Side-chain replacements in a nanobody against a HicB-like antitoxin

The target is the HicB-like antitoxin of toxin-antitoxin system domain-containing protein from the Patescibacteria group.

Target sequence: MVISKPSQIKLSVSITKQGKRYVAYSPALDFVTSGRSETEARKRFAEGVLLFLEGLEEMGTTEEVLKSLGWERERKQWQPPKIVSHSSMSLRIPVAV

Starting nanobody (VHH), numbered sequentially along the chain: QVQLQESGGGLVQAGGSLRLSCAASERLDDLAVMGWFRQAPGREREFLAQIRLLGGSTYYAESVKDRTTISRDNAKNTVYLEMNNLNADDTGIYFCAASRFYFKGGPIRAEYWGQGTQVTVSS

Folding the sequences together gives this model.
């Protein structure tokens, strides 16, 4: 399957700081990249999405892989899994003493 | 462009061990994952091991995991492969691979490959 027409999709990106690195994670694609700044990590995130989708097309595995990640096809366009909510939870974590 | 240079190949006695090195032209923390593959004559390239460079988690092919270790030295921008108890089936060209992107669910999808280093196991 080839995405033959330019279109925009919205993908969640989670960016965390780990030491001096900014780590970008894609829940919809289950991939990770990083940069030395938030700006670099965001650029690599965009690059990684394109490389991922191009790689799937080259291998002819787009439908198989995207369905396994929860994507759905609507009128010949793949849509990422719907995001129901973003939130945080306060949890007590056992601590070894 | 990231360049990868393997070293440490050569002739090894059956039952012996190998230790391969892969030096990267960039800092390891600018990459997401590095790994090792091998290719025996007449066979397809086979995944052996990978290390996620952020966090250090490792993943091994089932066929070799009990005798194989992948490790890294950030100061030298180098990743290592150690494999013990070698036999003739371990003969082949060993390739280093790297990517700026880590995709869960399988072997590294390499952006960069080394040229390979020959390992020959004699009995």
């Amino acid at each position: 399957m080839v995405i033959s027409k330019p279109s925009q999709i919205k993908l969640s990106v989670s960016i965390t700081k780990q030491g001096k690195r900014y780590v970008a994670y894609s829940p919809a694609l289950d991939f990770v990249t990083s940069g030395r700044s938030e700006t670099e990590a965001r650029k690599r995130f965009a690059e990684g999405v394109l490389l991922f989708l191009e790689g799937l097309e080259e291998m002819g595995t787009t439908e198989e892989v995207l369905k396994s990640l929860g994507w759905e096809r609507e009128r010949k366009q793949w849509q990422p899994p719907k995001i129901v909510s973003h939130s945080s939870m306060s949890l007590r974590i056992p601590v070894a003493v | 462009q990231v360049q990868l240079q393997e070293s440490g190949g050569g002739l090894v006695q059956a039952g012996g061990s190998l230790r391969l090195s892969c030096a990267a032209s960039e800092r390891l923390d600018d990459l997401a994952v590095m790994g090792w593959f091998r290719q025996a004559p007449g066979r397809e390239r086979e995944f052996l091991a990978q290390i996620r460079l952020l966090g250090g988690s490792t993943y091994y092919a089932e066929s070799v995991k009990d005798r194989t270790t992948i490790s890294r030295d950030n100061a030298k921008n180098t990743v290592y492969l150690e494999m013990n108890n070698l036999n003739a089936d371990d003969t082949g060209i060993y390739f280093c691979a790297a990517s700026r992107f880590y995709f869960k669910g399988g072997p590294i999808r390499a952006e960069y490959w080394g040229q390979g280093t020959q390992v020959t196991v004699s009995s």

All structures and binding effects described here are computed predictions, and none is an experimental observation.

If R109F is made in CDR3, the binder is predicted to bind the target better. The starting design has no reliable placement, whereas the mutant settles with Phe109 against the target's helical residues Phe52, Gly55 and Met59. An aromatic ring plausibly suits this nonpolar patch better than a charged arginine, with the glycine leaving room for a close approach. The mutant becomes the running best.

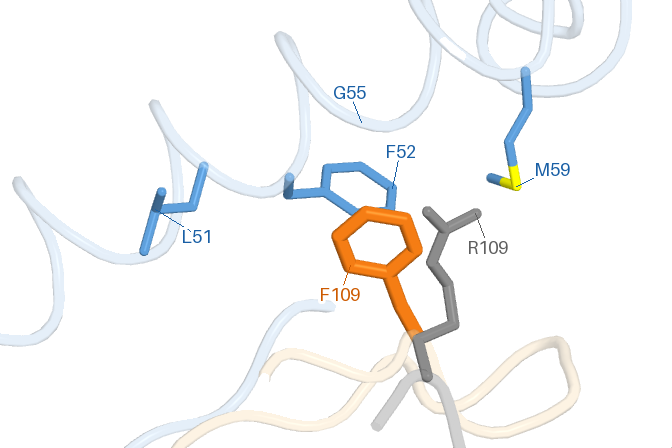
R109F with target Leu51, Phe52, Gly55 and Met59, showing the old side chain in gray, the new in orange and the target's residues in blue. Only one of the repeated predictions is pictured each time, with dashes for its possible hydrogen bonds; a bond that most other predictions lack is treated as absent in the text.

The F101I replacement, also in CDR3, severely compromises predicted affinity. In the running best, Phe101 lies between the target's strand residues Phe31 and Thr33 and its helical Gly48 and Leu51. With isoleucine, the binder can no longer be placed with confidence, which suggests that a shorter, branched side chain cannot fill the space of the flat ring.

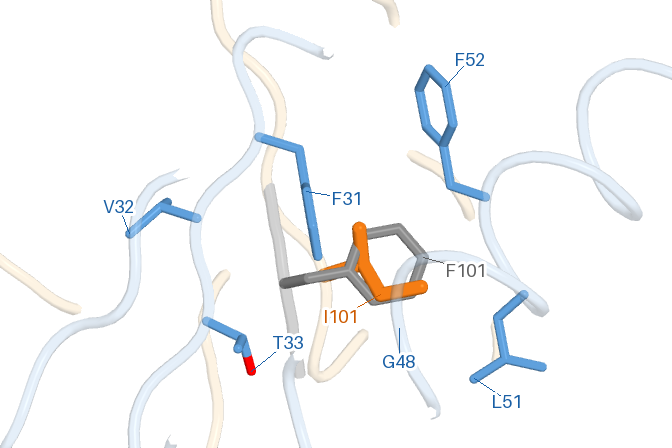
F101I with target residues including Phe31, Thr33, Gly48 and Leu51.

Set against the running best, the Y102T mutant is predicted to bind worse. Tyr102 of CDR3 forms a backbone-to-backbone hydrogen bond with target Val32 and also rests against that strand residue. Threonine could in principle keep the bond, yet no dependable complex emerges, so the ring's cover over the valine may help to hold the pairing.

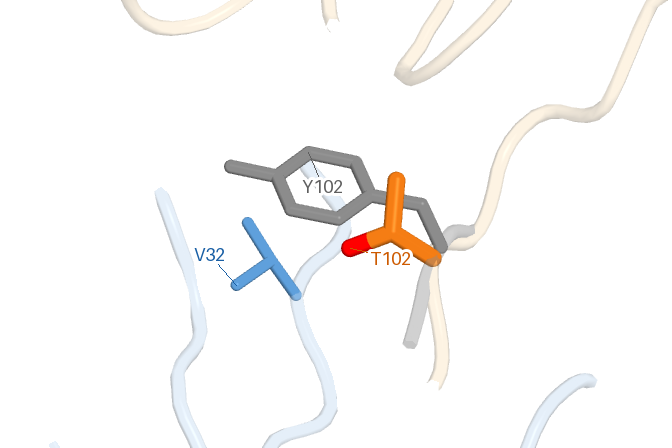
Y102T beside target Val32.

For F109L, the direction of predicted binding is downward. The ring that meets target Phe52, Gly55 and Met59 is removed, and the binder's position becomes uncertain. Leucine is also nonpolar, so the patch appears to need the breadth or flatness of phenylalanine as well as its hydrophobicity.

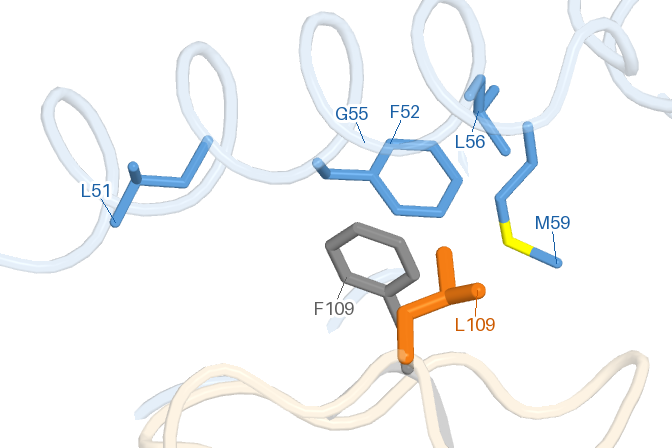
F109L with target Leu51, Phe52, Gly55, Leu56 and Met59.

With G105P in CDR3, the binder is expected to bind worse. Gly105 only grazes target Asp30, so there is little direct contact to lose, yet the mutant has no settled binding mode. The cause may lie in the backbone, since proline restricts the loop's shape and lacks an amide hydrogen.

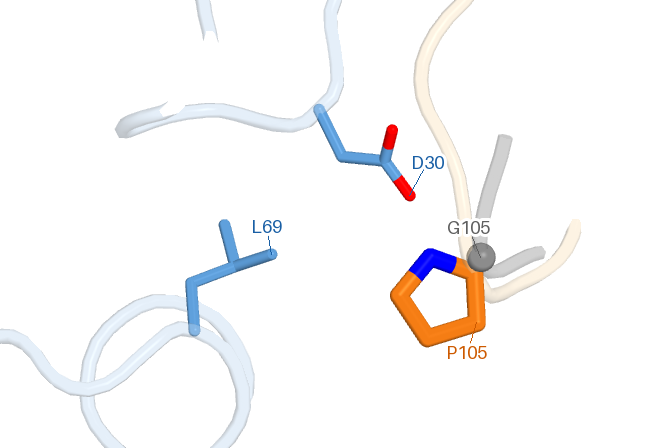
G105P near target Asp30 and Leu69.

The Y102R replacement sharply lowers modelled affinity. The tyrosine's packing and backbone pairing with target Val32 give way to an unresolved arrangement. A flexible, charged side chain is probably a poor cover for valine, and together with the threonine result this points to a preference for a ring.

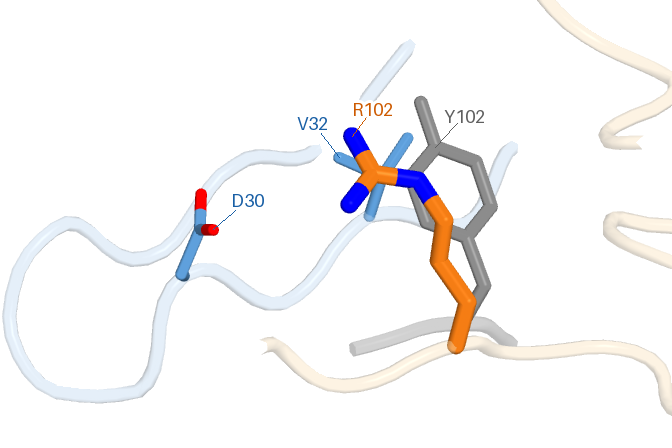
Y102R with target Asp30 and Val32.

Compared with the running best, the F101N mutant is judged far worse in computed binding. Asparagine offers a small polar amide where Phe101 meets target Phe31, Thr33, Gly48 and Leu51, and no trustworthy placement results. It would probably underfill this largely nonpolar site while giving up favorable contact with water.

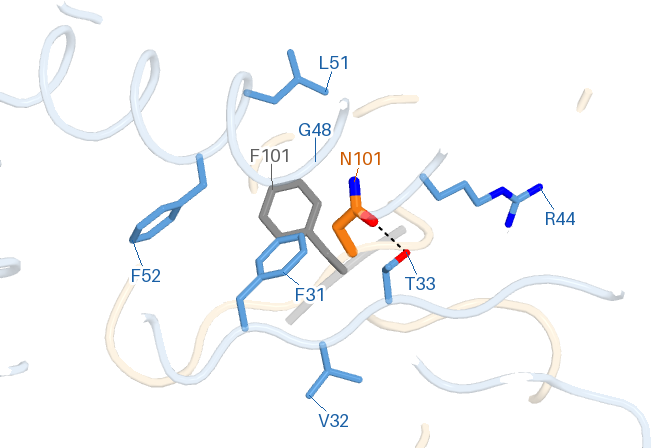
F101N with target residues including Phe31, Thr33, Gly48, Leu51 and Phe52.

For R27K, D29Y and D30E in CDR1, together with F101L, predicted binding moves steeply downward. Beforehand, binder Arg27 sits near the like charge of target Arg36, and binder Asp29 has a backbone hydrogen bond to target Arg21. Binder Asp30 forms salt bridges with target Arg21 and Arg36 and a backbone hydrogen bond to target Arg44. The mutant alters this polar network while removing the Phe101 ring, and it has no reliable structure on the target. This result alone cannot apportion the loss.

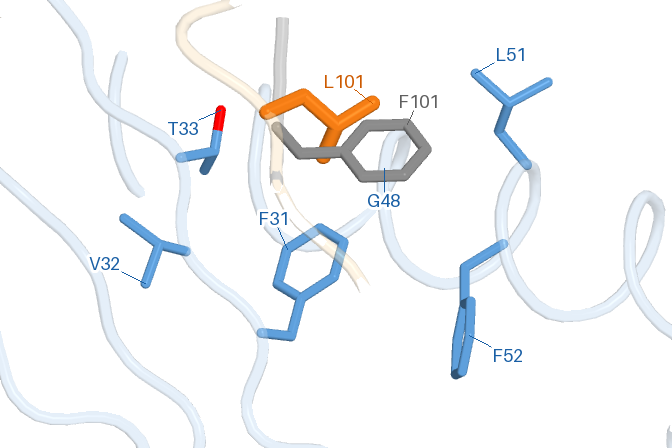
F101L, one of the combined replacements, with target residues including Phe31, Thr33, Gly48 and Leu51.

If L54S, R100K, Y102N and F109M are made together, the binder is predicted to bind far worse. Leu54 of CDR2 only brushes target Arg21, Val23 and Ser34. Arg100 of CDR3 has a backbone hydrogen bond to target Thr33 and a salt bridge with target Glu47, and lies against target Arg44 despite their shared charge. The mutant cannot be positioned confidently. Losing the rings of binder Tyr102 and Phe109 is a plausible cause, given the earlier single replacements, but no individual effect is isolated.

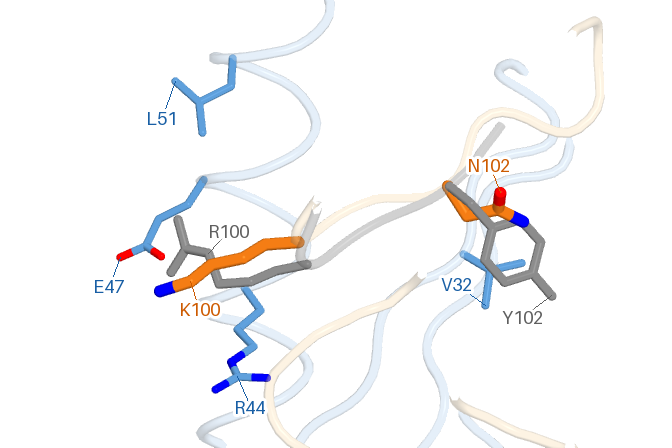
R100K and Y102N with target Val32, Arg44, Glu47 and Leu51.

The F109T replacement weakens predicted affinity. Threonine is small and partly polar, and probably cannot span target Phe52, Gly55 and Met59 as the ring does. Like arginine and leucine at this position, it leaves the complex poorly defined.

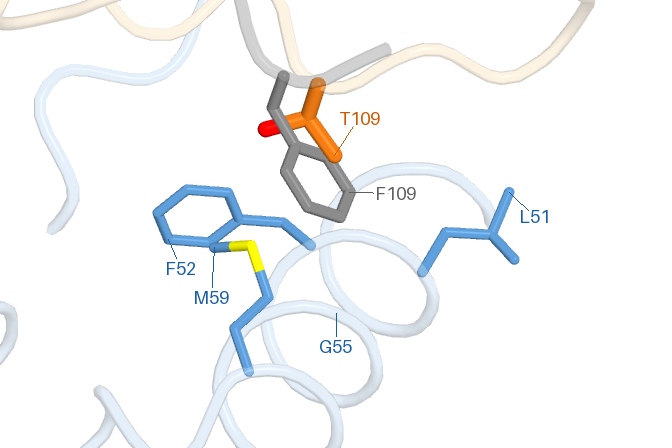
F109T with target Leu51, Phe52, Gly55 and Met59.

Assessed alone against the running best, F101L gives far worse computed binding. The ring's fit among target Phe31, Thr33, Gly48 and Leu51 has no convincing counterpart in the mutant. This replacement would be enough to explain the loss seen when it accompanied the CDR1 changes, although that does not show them to be harmless. Neither leucine nor isoleucine stands in for phenylalanine, so shape or aromaticity seems to matter.

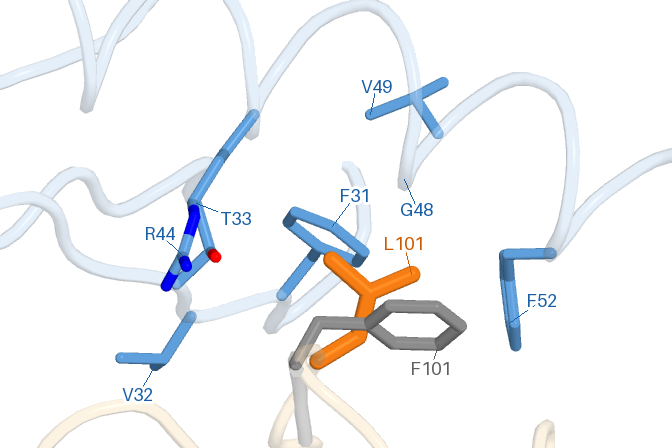
F101L laid onto the earlier design's pose, with target residues including Phe31, Thr33, Gly48 and Phe52.

For the combination of D30S, L54A, F101L and F109M, the predicted direction is strongly downward. Serine removes the binder's charge facing target Arg21 and Arg36, alanine shortens a marginal CDR2 contact, and two rings that meet the target's helix are lost. No clear binding mode remains. F101L could account for the decline by itself, so little can be inferred about the others.

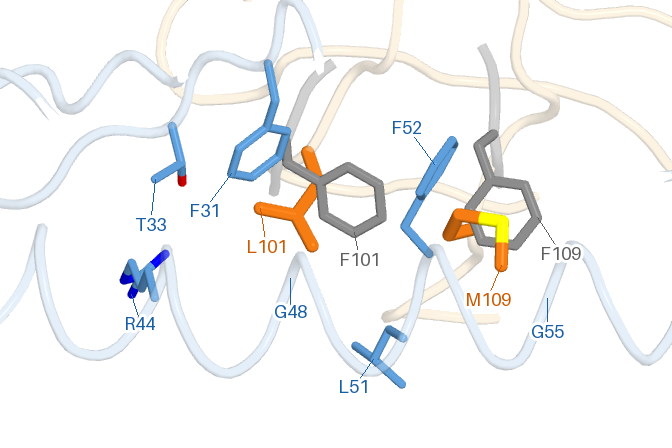
F101L and F109M with target residues including Phe31, Gly48, Leu51, Phe52 and Gly55.

If D30E is made alone, the binder is expected to bind about equally well. Glutamate keeps the salt bridges with target Arg21 and Arg36 and the backbone hydrogen bond to target Arg44, and adds a salt bridge with that same Arg44. However, it also approaches the negative charge of target Glu40, and binder Phe101 loses its contact with target Thr33. These effects may cancel, and the running best keeps aspartate.

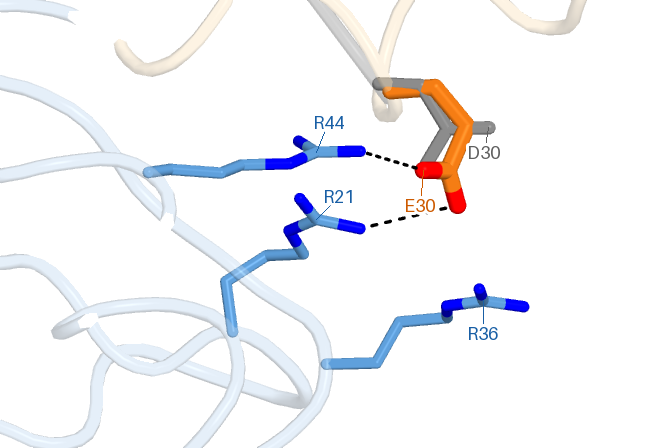
The binder's D30E with target Arg21, Arg36 and Arg44.

The R27E replacement leaves predicted affinity essentially unchanged. Reversing this CDR1 charge turns a like-charge approach to target Arg36 into a salt bridge, so the contacts alone would suggest a gain. Possibly the ion pair yields little more than it costs to draw the charges out of water. The replacement is not carried forward.

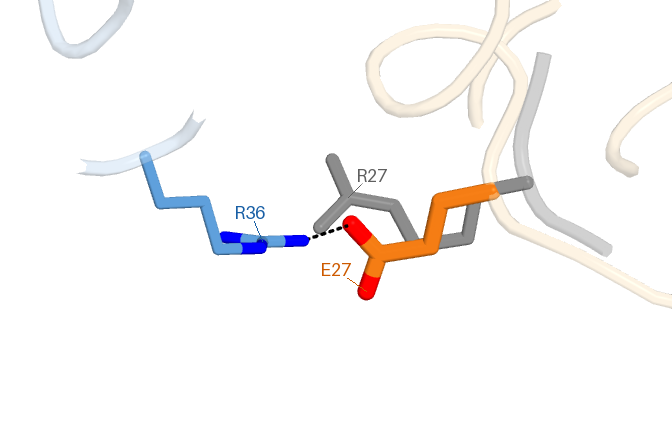
R27E beside target Arg36.

Weighed against the running best, the F103I mutant is predicted to bind far better. Phe103 of CDR3 contacts target Leu29, Asp30, Phe52 and Leu69. Ile103 keeps target Asp30 and Phe52, gives up both leucines and gains target Phe31. A compact, β-branched side chain may fit closer to the target's strand and favor an extended backbone beside it, though the contacts do not fully explain so large a gain. This mutant becomes the running best, carrying R109F and F103I.

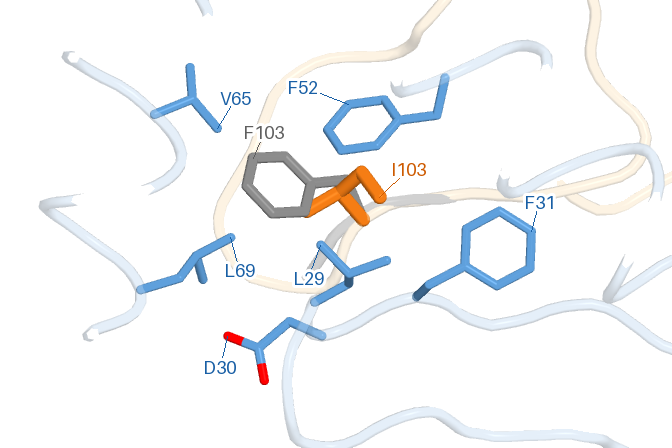
F103I with target Leu29, Asp30, Phe31, Phe52, Val65 and Leu69.

For G55D in CDR2, with R100Y, K104R and G105S in CDR3, predicted binding moves upward. Binder Arg104 retains the lysine's packing against target Tyr25, Asp30 and Val32 and its backbone pairing with that aspartate, to which it adds a salt bridge. Binder Ser105 hydrogen-bonds to the same aspartate, including through the backbone, where glycine in the running best makes no steady contact.

Binder Tyr100 keeps the backbone hydrogen bond to target Thr33 and the contact with target Arg44 while removing a like-charge pairing. The earlier salt bridge to target Glu47 is already absent from the running best. Binder position 55 has no persistent contact before or after. Better polar complementarity plausibly explains the gain, but no single replacement can be credited, and all four are carried forward.

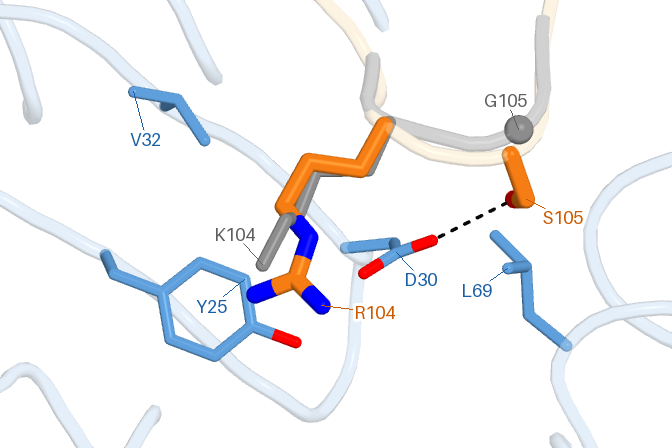
K104R and G105S with target Tyr25, Asp30, Val32 and Leu69.

The best design overall thus carries G55D, R100Y, F103I, K104R, G105S and R109F. It has a confidently modelled interface and is predicted to bind far better than the starting nanobody.

Final sequence: QVQLQESGGGLVQAGGSLRLSCAASERLDDLAVMGWFRQAPGREREFLAQIRLLDGSTYYAESVKDRTTISRDNAKNTVYLEMNNLNADDTGIYFCAASYFYIRSGPIFAEYWGQGTQVTVSS

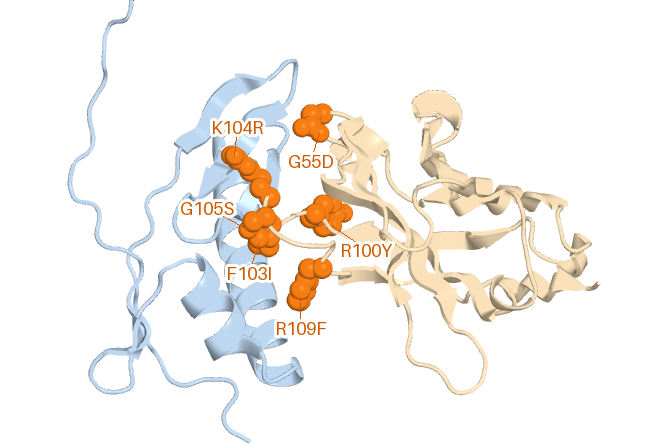
The whole final complex, with the target in pale blue, the binder in pale orange and the side chains that differ from the start as orange spheres.

Taken together, the predictions favor a binder whose CDR3 forms backbone hydrogen bonds along target Asp30 to Thr33 and presents nonpolar side chains to the neighboring helix. They favor phenylalanine at binder position 101, against target Phe31, Gly48 and Phe52, and again at 109, against target Phe52, Gly55 and Met59. Tyrosine is preferred at 102, over target Val32. Rings are not preferred everywhere, since isoleucine does far better than phenylalanine at 103.

Around this core, the modelled interface favors binder Arg104 and Ser105 facing target Asp30, and an uncharged Tyr100 beside target Arg44, although these are supported only as a group that includes G55D. Either acidic residue serves at binder position 30, facing target Arg21 and Arg36, while extra salt bridges from CDR1 bring no evident benefit. The predictions argue against aliphatic or small polar residues at binder positions 101 and 109, threonine or arginine at 102, and proline at 105.